A nanobody against a DUF503 domain-containing protein from Bacillales

The site on this target, a DUF503 domain-containing protein from Bacillales, posed a problem of mixed chemistry. Helix and strand lay side by side, with acidic and basic side chains scattered among nonpolar ones and backbone groups open to hydrogen bonding. A nanobody had to cover the greasy parts without stranding the polar ones. All structures and binding outcomes here were computer predictions, not measurements.

Target sequence: MIIGTMTCHCRVPASTSLKDKRRVIKSVITRIKNRYNVSIAEVDMQDHQQLATIGMGVVANTKKQVERELNFALKVLDGEHELEVLSVDHWVG

Starting nanobody: QVQLVESGGALVQPGGSLRLSCAASGFTLSDYGTRWYRQAPGKEREWVAGMNNGGDRLSYEDSVKGRFTISRDDARNTVYLQMNSLKPEDTAVYYCNVLTVLNYWGQGTQVTVSS

Structure prediction before any mutation:
Amino acid sequence: MIIGTMTCHCRVPASTSLKDKRRVIKSVITRIKNRYNVSIAEVDMQDHQQLATIGMGVVANTKKQVERELNFALKVLDGEHELEVLSVDHWVG
Amino acid sequence: QVQLVESGGALVQPGGSLRLSCAASGFTLSDYGTRWYRQAPGKEREWVAGMNNGGDRLSYEDSVKGRFTISRDDARNTVYLQMNSLKPEDTAVYYCNVLTVLNYWGQGTQVTVSS
């Protein structure tokens, strides 16, 4: 059993309110949940008007499968026009 | 083997310009989003600029907007950071990285802006 996690440090540059930021974050999280078998949530910066930290987790049989699933989810985040992924940290066990 | 090698850092005077290069090997840069970061002594590493994997969306940290430009040469598998109107506050070690599950950091390249 292999477990992988990724922490994505993001910003919503056009956000002018906490409500604006949360709308963008909730939308992208829902889209990833609907497409991929990943556990995903906003895990830090919940009260920041523009910043958000999104955490993701995957369990699979191989390291390669874990990495593939996390990469798919990351590409959705990087492709979202309202969101900027600033950096990622990940761990695979 | 994934490898990222930063180069082009130098000592420059305020108002000067530099172009940093980040050469990638072991993978194709255009498959991933790319990011430039910098770290000044005693500070946390901070994001400076980014390009998505398609190369059609560029973004910059507010303090460098209008002065720095990220670009990519797919034939050379290299991403660049053109830095103009340099200020002493831009003094840092500069790093490039790609948005992937494999988090590889190079040694960085030192930029020093001093009169």
């Amino acid at each position: 059993m292999i477990i992988g996690t990724m922490t994505c440090h993001c910003r919503v540059p056009a956000s002018t309110s906490l409500k604006d930021k949360r709308r963008v974050i909730k939308s992208v999280i829902t889209r990833i949940k609907n497409r991929y078998n990943v556990s995903i949530a906003e895990v830090d910066m919940q009260d920041h008007q523009q910043l958000a930290t999104i955490g993701m987790g995957v369990v699979a049989n191989t390291k390669k499968q874990v990495e593939r699933e996390l990469n798919f989810a990351l590409k959705v985040l990087d492709g979202e026009h309202e969101l900027e992924v600033l950096s990622v940290d990940h761990w695979v066990g | 083997q994934v490898q990222l090698v930063e180069s082009g850092g130098a000592l420059v005077q305020p108002g000067g310009s530099l172009r940093l290069s980040c050469a990638a090997s072991g993978f194709t840069l255009s498959d991933y989003g790319t990011r430039w970061y910098r770290q000044a002594p005693g500070k946390e590493r901070e994001w400076v600029a980014g390009m998505n994997n398609g190369g059609d969306r560029l973004s910059y940290e507010d303090s460098v907007k209008g002065r720095f430009t990220i670009s990519r040469d797919d034939a050379r598998n290299t991403v660049y950071l053109q830095m103009n109107s340099l200020k002493p506050e831009d003094t840092a070690v500069y790093y490039c990285n790609v948005l992937t599950v494999l988090n590889y950091w190079g040694q960085g390249t030192q930029v020093t802006v001093s009169s």

Numbering runs sequentially along each chain and follows no antibody scheme. At the start, the binder's Arg35 in CDR1 formed a salt bridge with target Asp78, while framework residues Tyr37 and Trp47 met target Leu86. CDR2 lay near target Leu83 and Glu84, and CDR3 reached across the helix to target His90. Each step made replacements in the best binder so far, called the baseline.

Following Arg35Tyr and Arg57His, the binder was predicted to bind far more weakly than the starting baseline. Arg35 had paired with target Asp78 and hydrogen-bonded to the Val85 backbone, while Arg57 in CDR2 had bonded to the target's Leu83 backbone. The variant had no reliable pose. Losing the salt bridge was a plausible cause, although the replacements were not separated.

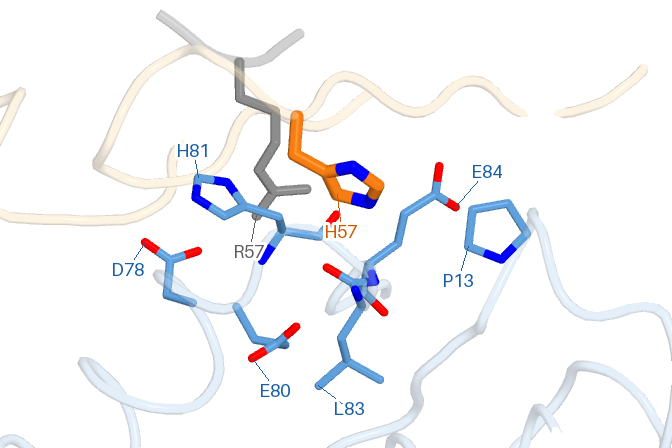
Arg57His near target Asp78, His81 and Leu83, with the old side chain gray, the new one orange and target residues blue. Here and below, any dashes link polar atoms that lie close in one sampled model; some don't hold up in repeat predictions, and the text doesn't count them.

With Arg57Ala and Ser59Ala in CDR2, binding was likely to be far poorer. Alanine could not supply Arg57's hydrogen bond to target Leu83, and it removed the hydroxyl from Ser59, which had rested against target Glu84. No dependable complex emerged, perhaps because the loop had too little left to offer.

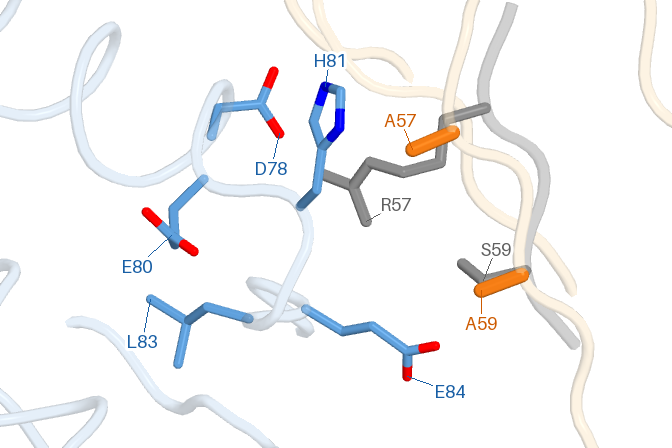
Arg57Ala and Ser59Ala near target His81, Leu83 and Glu84.

Predicted binding by the Ser59Phe and Thr100Trp variant far surpassed that of the baseline. Phe59 kept the contact with target Glu84 and extended it to Leu86, against which binder Tyr37 stopped packing. In CDR3, Trp100 traded threonine's hydrogen bond to target Asn71 for packing on the same residue. Added nonpolar contact probably helped, and this variant became the baseline.

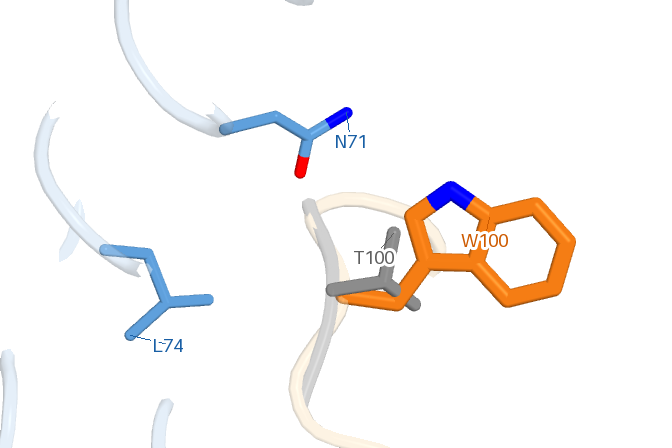
Thr100Trp beside target Asn71 and Leu74.

After Asn53Lys and Phe59Trp, both in CDR2, the binder was expected to bind far more weakly. Asn53 had made a backbone hydrogen bond to target Asp78, and Phe59 had covered target Glu84 and Leu86. The variant could not be placed with confidence. Tryptophan may have been too bulky, or lysine unwelcome near target Lys75.

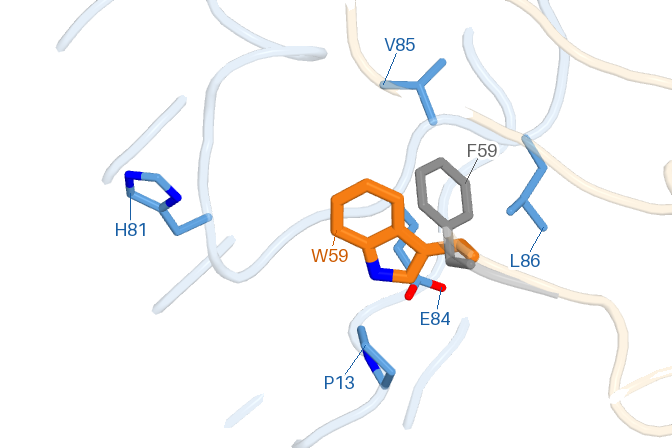
Phe59Trp, laid onto the earlier pose, near target Glu84, Val85 and Leu86.

When Phe59Gln and Leu102Trp were made, modelled binding was far poorer, and no trustworthy pose was found. Leu102 in CDR3 had only grazed target Glu67 and His90, so it had little contact to lose. Putting a polar amide in place of the ring on target Leu86 seemed the likelier cause, though tryptophan's bulk could not be excluded.

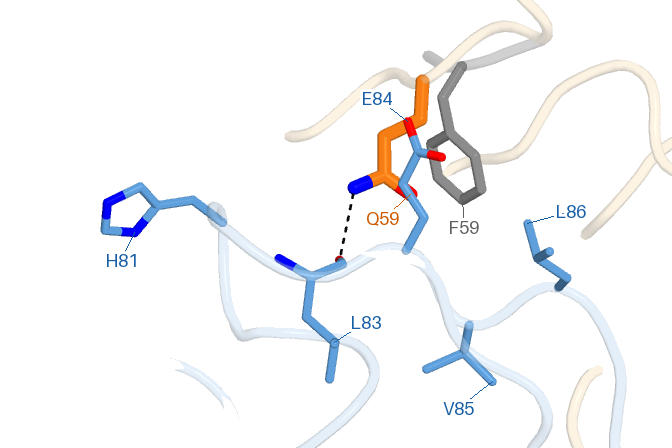
Phe59Gln near target Glu84, Val85 and Leu86.

Computed binding by the Asn53Tyr and Leu102Tyr variant surpassed that of the baseline. Tyr53 retained the backbone hydrogen bond to target Asp78 and added packing on Lys75 and Asp78. Tyr102 settled against target Glu67, with its backbone bonded to His90. Tyrosine plausibly suited these charged surroundings because its ring can cover side-chain carbons while its hydroxyl stays hydrated. A like-charge approach between binder Lys65 and target Arg11 also disappeared. Both replacements were carried forward.

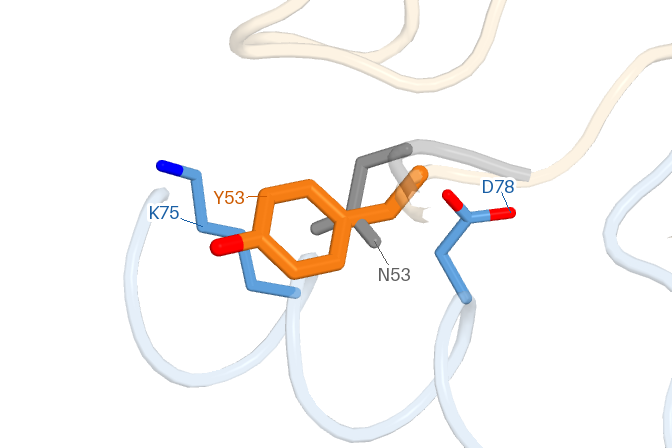
Asn53Tyr beside target Lys75 and Asp78.

Following Leu99Gly and Tyr102Gly in CDR3, the binder was predicted to bind far more weakly. Leu99 had nestled against target Leu74, Asp78 and Val85, whereas glycine only brushed Asn71 and Leu74. Gly102 held the backbone bond to target His90 but lost the packing on Glu67. Contacts shifted elsewhere too, suggesting that an emptier, more flexible loop seated the binder differently.

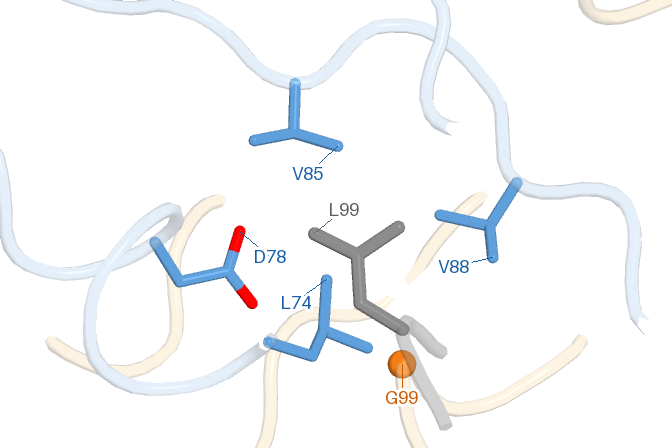
Leu99Gly facing target Leu74, Asp78, Val85 and Val88.

With Gly54Leu and Arg57Met in CDR2, binding was likely to be better. Gly54 had made no lasting contact, and leucine lightly touched target Gly79 and His81. Arg57 had by then been hydrogen-bonding to the target backbone at Asp78, Glu80, His81 and Leu83; methionine gave up those bonds and kept only the packing on His81. Meanwhile, binder Asp56 gained a hydrogen bond and packing with target His81, and binder Tyr53 reached target Gly79. A better fit of the whole loop may have outweighed the lost bonds. This became the baseline.

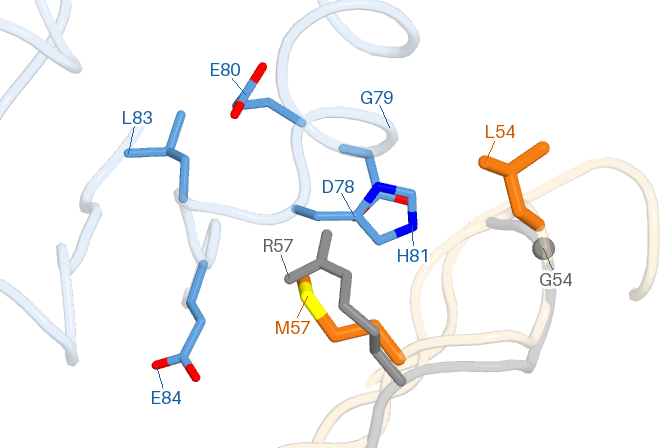
Arg57Met and Gly54Leu near target Gly79, Glu80, His81 and Leu83.

Predicted binding by the Tyr53Asn and Leu54Gln variant trailed far behind the baseline, with no convincing pose. The amides replaced a ring lying on target Lys75, Asp78 and Gly79 and a leucine at the edge of His81. Asparagine had served at position 53 earlier, so either the remodelled loop now depended on tyrosine or glutamine added its own penalty.

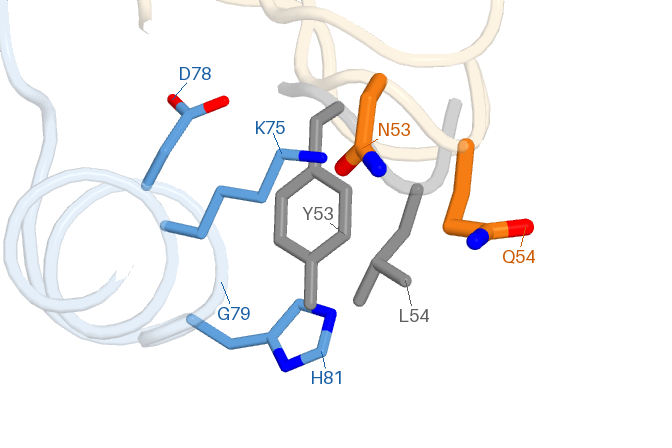
Tyr53Asn and Leu54Gln, laid onto the earlier pose, near target Lys75, Asp78, Gly79 and His81.

After Gly33Ser in CDR1 and Val101Ala in CDR3, the binder was expected to bind far more weakly. Serine turned a faint contact with target Asp78 into a hydrogen bond, but binder Asn52 and Leu99 stopped packing there. Val101 had fitted among target Met6, Glu67, Leu70, Asn71 and His90. Alanine kept the backbone bonds to Asn71 and His90 yet packed only against Glu67, suggesting that the new hydrogen bond could not repay the lost packing.

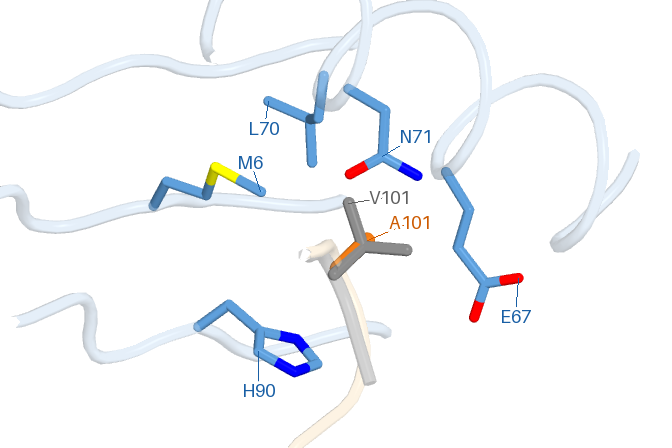
Val101Ala among target Met6, Glu67, Leu70, Asn71 and His90.

When Tyr53Ser and Phe59Ser were made, modelled binding was far poorer. CDR2 lost the ring over target Lys75, Asp78 and Gly79 along with the ring over Glu84 and Leu86. No reliable pose remained, and the serines were presumably too small to cover the same surface.

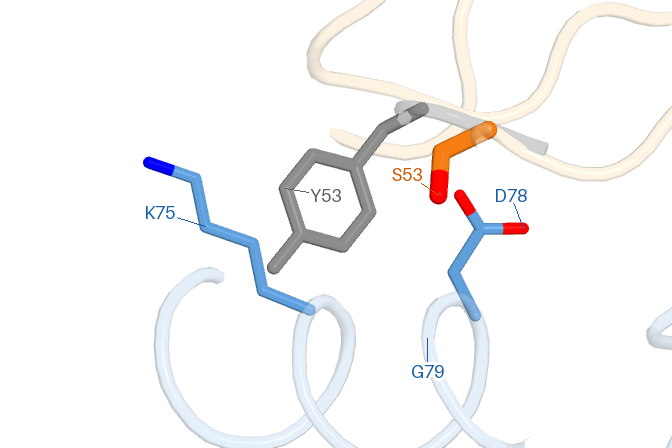
Tyr53Ser near target Lys75, Asp78 and Gly79.

Computed binding by the Trp100Asn and Tyr102Lys variant resembled that of the baseline, which stayed in place. Trp100 had been only skimming target Met6, Asn71, Leu74 and Val88, and asparagine hydrogen-bonded to Asn71 instead. Lys102 exchanged packing on target Glu67 for a salt bridge, and binder Asn103 gained a hydrogen bond to target His90. Well-matched polar groups apparently could stand in for these rings.

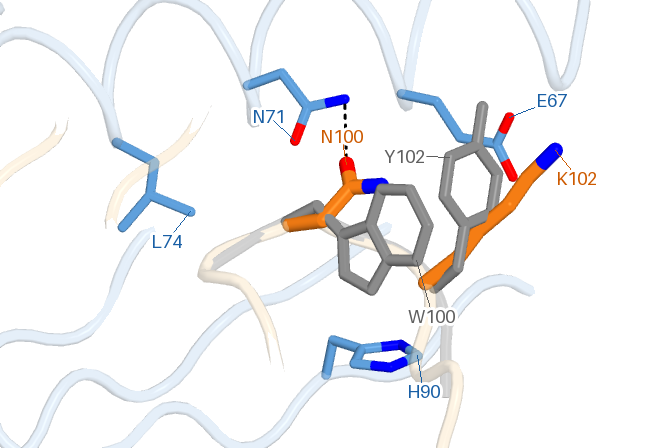
Trp100Asn and Tyr102Lys near target Glu67, Asn71, Leu74 and His90.

Following Tyr53Glu and Phe59Ser, the binder was predicted to bind far more weakly. Glu53 formed a salt bridge with target Lys75 but lost tyrosine's packing and its backbone bond to Asp78. Ser59 touched target Glu84 without reaching Leu86, and binder Asp56 let go of target His81. Here a new charge pair did not appear to compensate for the missing rings.

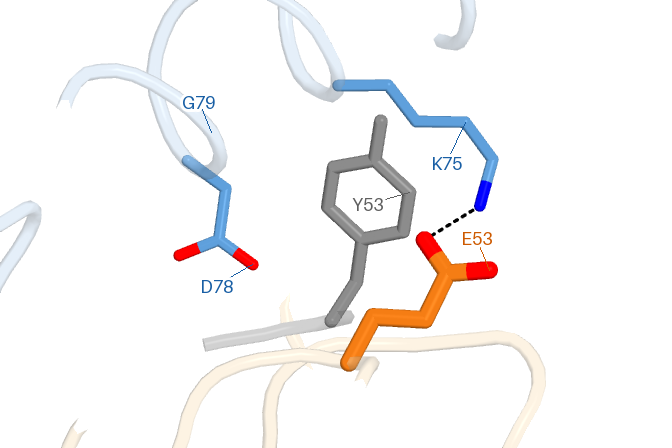
Tyr53Glu beside target Lys75, Asp78 and Gly79.

With Arg35Ser and Leu54Tyr, binding was likely to be far poorer, and the complex could not be modelled confidently. Leu54 had made only marginal contact with target Gly79 and His81. Serine lacked the charge and reach that Arg35 had brought to target Asp78 and the Val85 backbone, which made it the more obvious suspect.

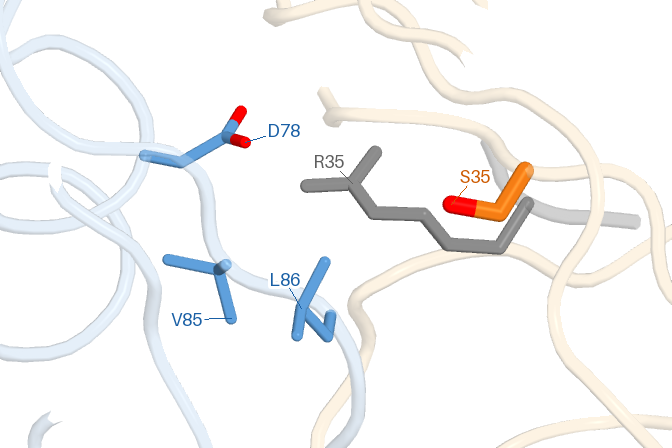
Arg35Ser near target Asp78, Val85 and Leu86.

Predicted binding by the Asn52Phe and Tyr53Thr variant fell far short of the baseline. Both original CDR2 residues had packed against target Asp78, with Tyr53 also covering Lys75 and Gly79. The variant had no credible pose, so moving the ring one position along the loop apparently did not reproduce that fit.

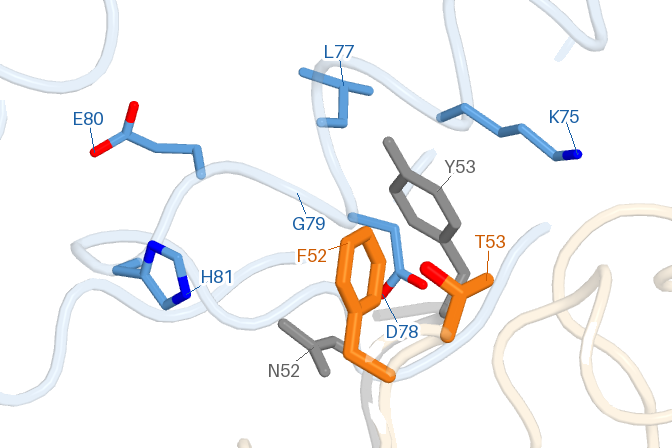
Asn52Phe and Tyr53Thr, laid onto the earlier pose, near target Lys75, Asp78 and Gly79.

After Arg35Leu and Leu99Met, the binder was expected to bind more weakly. Leu35 packed on target Leu86 but forfeited the Asp78 salt bridge and the Val85 backbone bond. Met99 kept leucine's contacts with target Asp78 and Val85 while losing Leu74 and Val88. New packing, including binder Met57 on target Glu84 and binder Phe59 on target Val85, may have cushioned the loss.

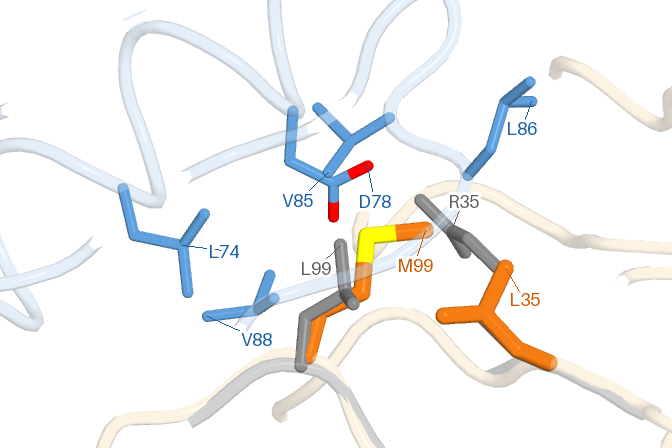
Leu99Met and Arg35Leu near target Leu74, Asp78, Val85, Leu86 and Val88.

When Asp56Gly and Leu99Asp were made, modelled binding was far poorer, with no dependable pose. Glycine removed the CDR2 side chain that had engaged target His81. Aspartate brought a negative charge to leucine's place among target Leu74, Val85 and Val88, next to acidic Asp78, where both burial and repulsion would probably be costly.

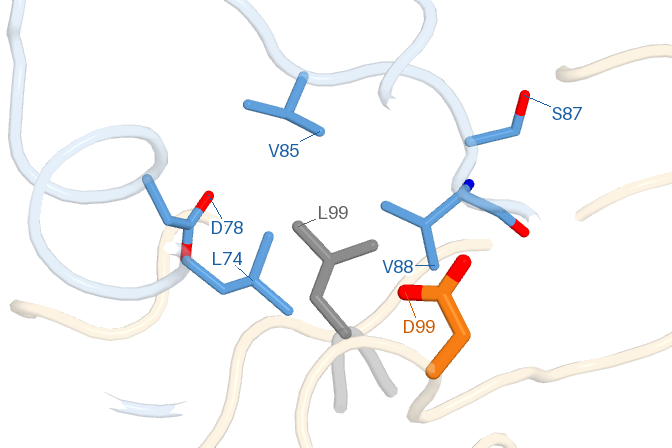
Leu99Asp, laid onto the earlier pose, near target Leu74, Asp78, Val85 and Val88.

Computed binding by the Leu99Lys and Val101Ser variant lagged far behind the baseline, and its placement was uncertain. Leu99 had covered target Leu74, Val85 and Val88, and Val101 had reached target Met6 and Leu70. Lysine might in principle have paired with target Asp78, but polar side chains probably suited these nonpolar patches badly.

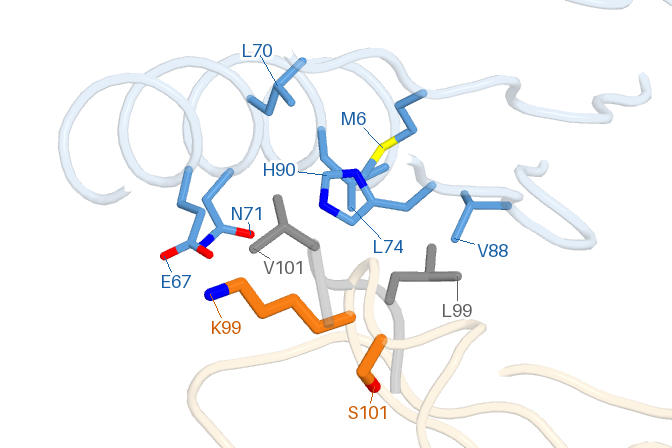
Leu99Lys and Val101Ser, laid onto the earlier pose, near target Met6, Leu70, Leu74 and Val88.

The best design overall carried Asn53Tyr, Gly54Leu, Arg57Met, Ser59Phe, Thr100Trp and Leu102Tyr. It was predicted to bind far better than the starting nanobody, with a confidently modelled interface.

Final nanobody: QVQLVESGGALVQPGGSLRLSCAASGFTLSDYGTRWYRQAPGKEREWVAGMNYLGDMLFYEDSVKGRFTISRDDARNTVYLQMNSLKPEDTAVYYCNVLWVYNYWGQGTQVTVSS

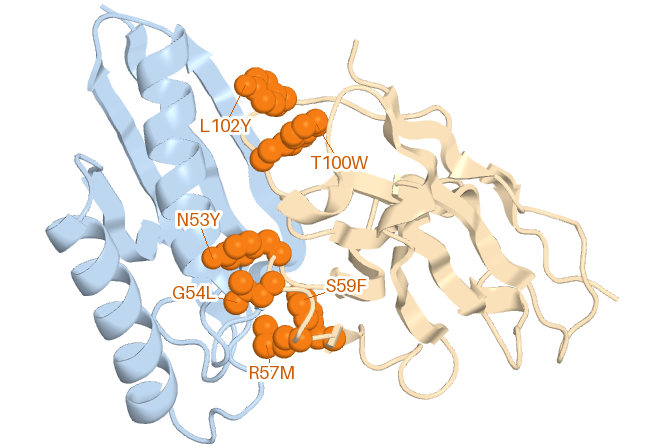
The whole final complex, with the target pale blue, the binder pale orange and side chains that differ from the start as orange spheres.

Because replacements came in pairs, the preference at any one position remained an inference. The predictions favored compact aliphatic side chains in CDR3: Leu99 against target Leu74, Val85 and Val88, and Val101 against target Met6 and Leu70, with its backbone bonded to Asn71 and His90. They also favored Arg35, long and positive, for target Asp78 and the Val85 backbone. Binder Tyr37 and Trp47 supported these at target Leu86, and binder Asp62 paired with target Arg11.

In CDR2, the predictions favored tyrosine at 53 over target Lys75, Asp78 and Gly79, phenylalanine at 59 over Glu84 and Leu86, and Asp56 and Met57 at target His81, with Leu54 nearby. Binder positions 100 and 102 looked more permissive, accepting either rings or polar partners for target Asn71 and Glu67. The changes to avoid were removing Arg35, shrinking Leu99 or Val101 or making them polar, and giving up the rings at 53 and 59, even for a new salt bridge.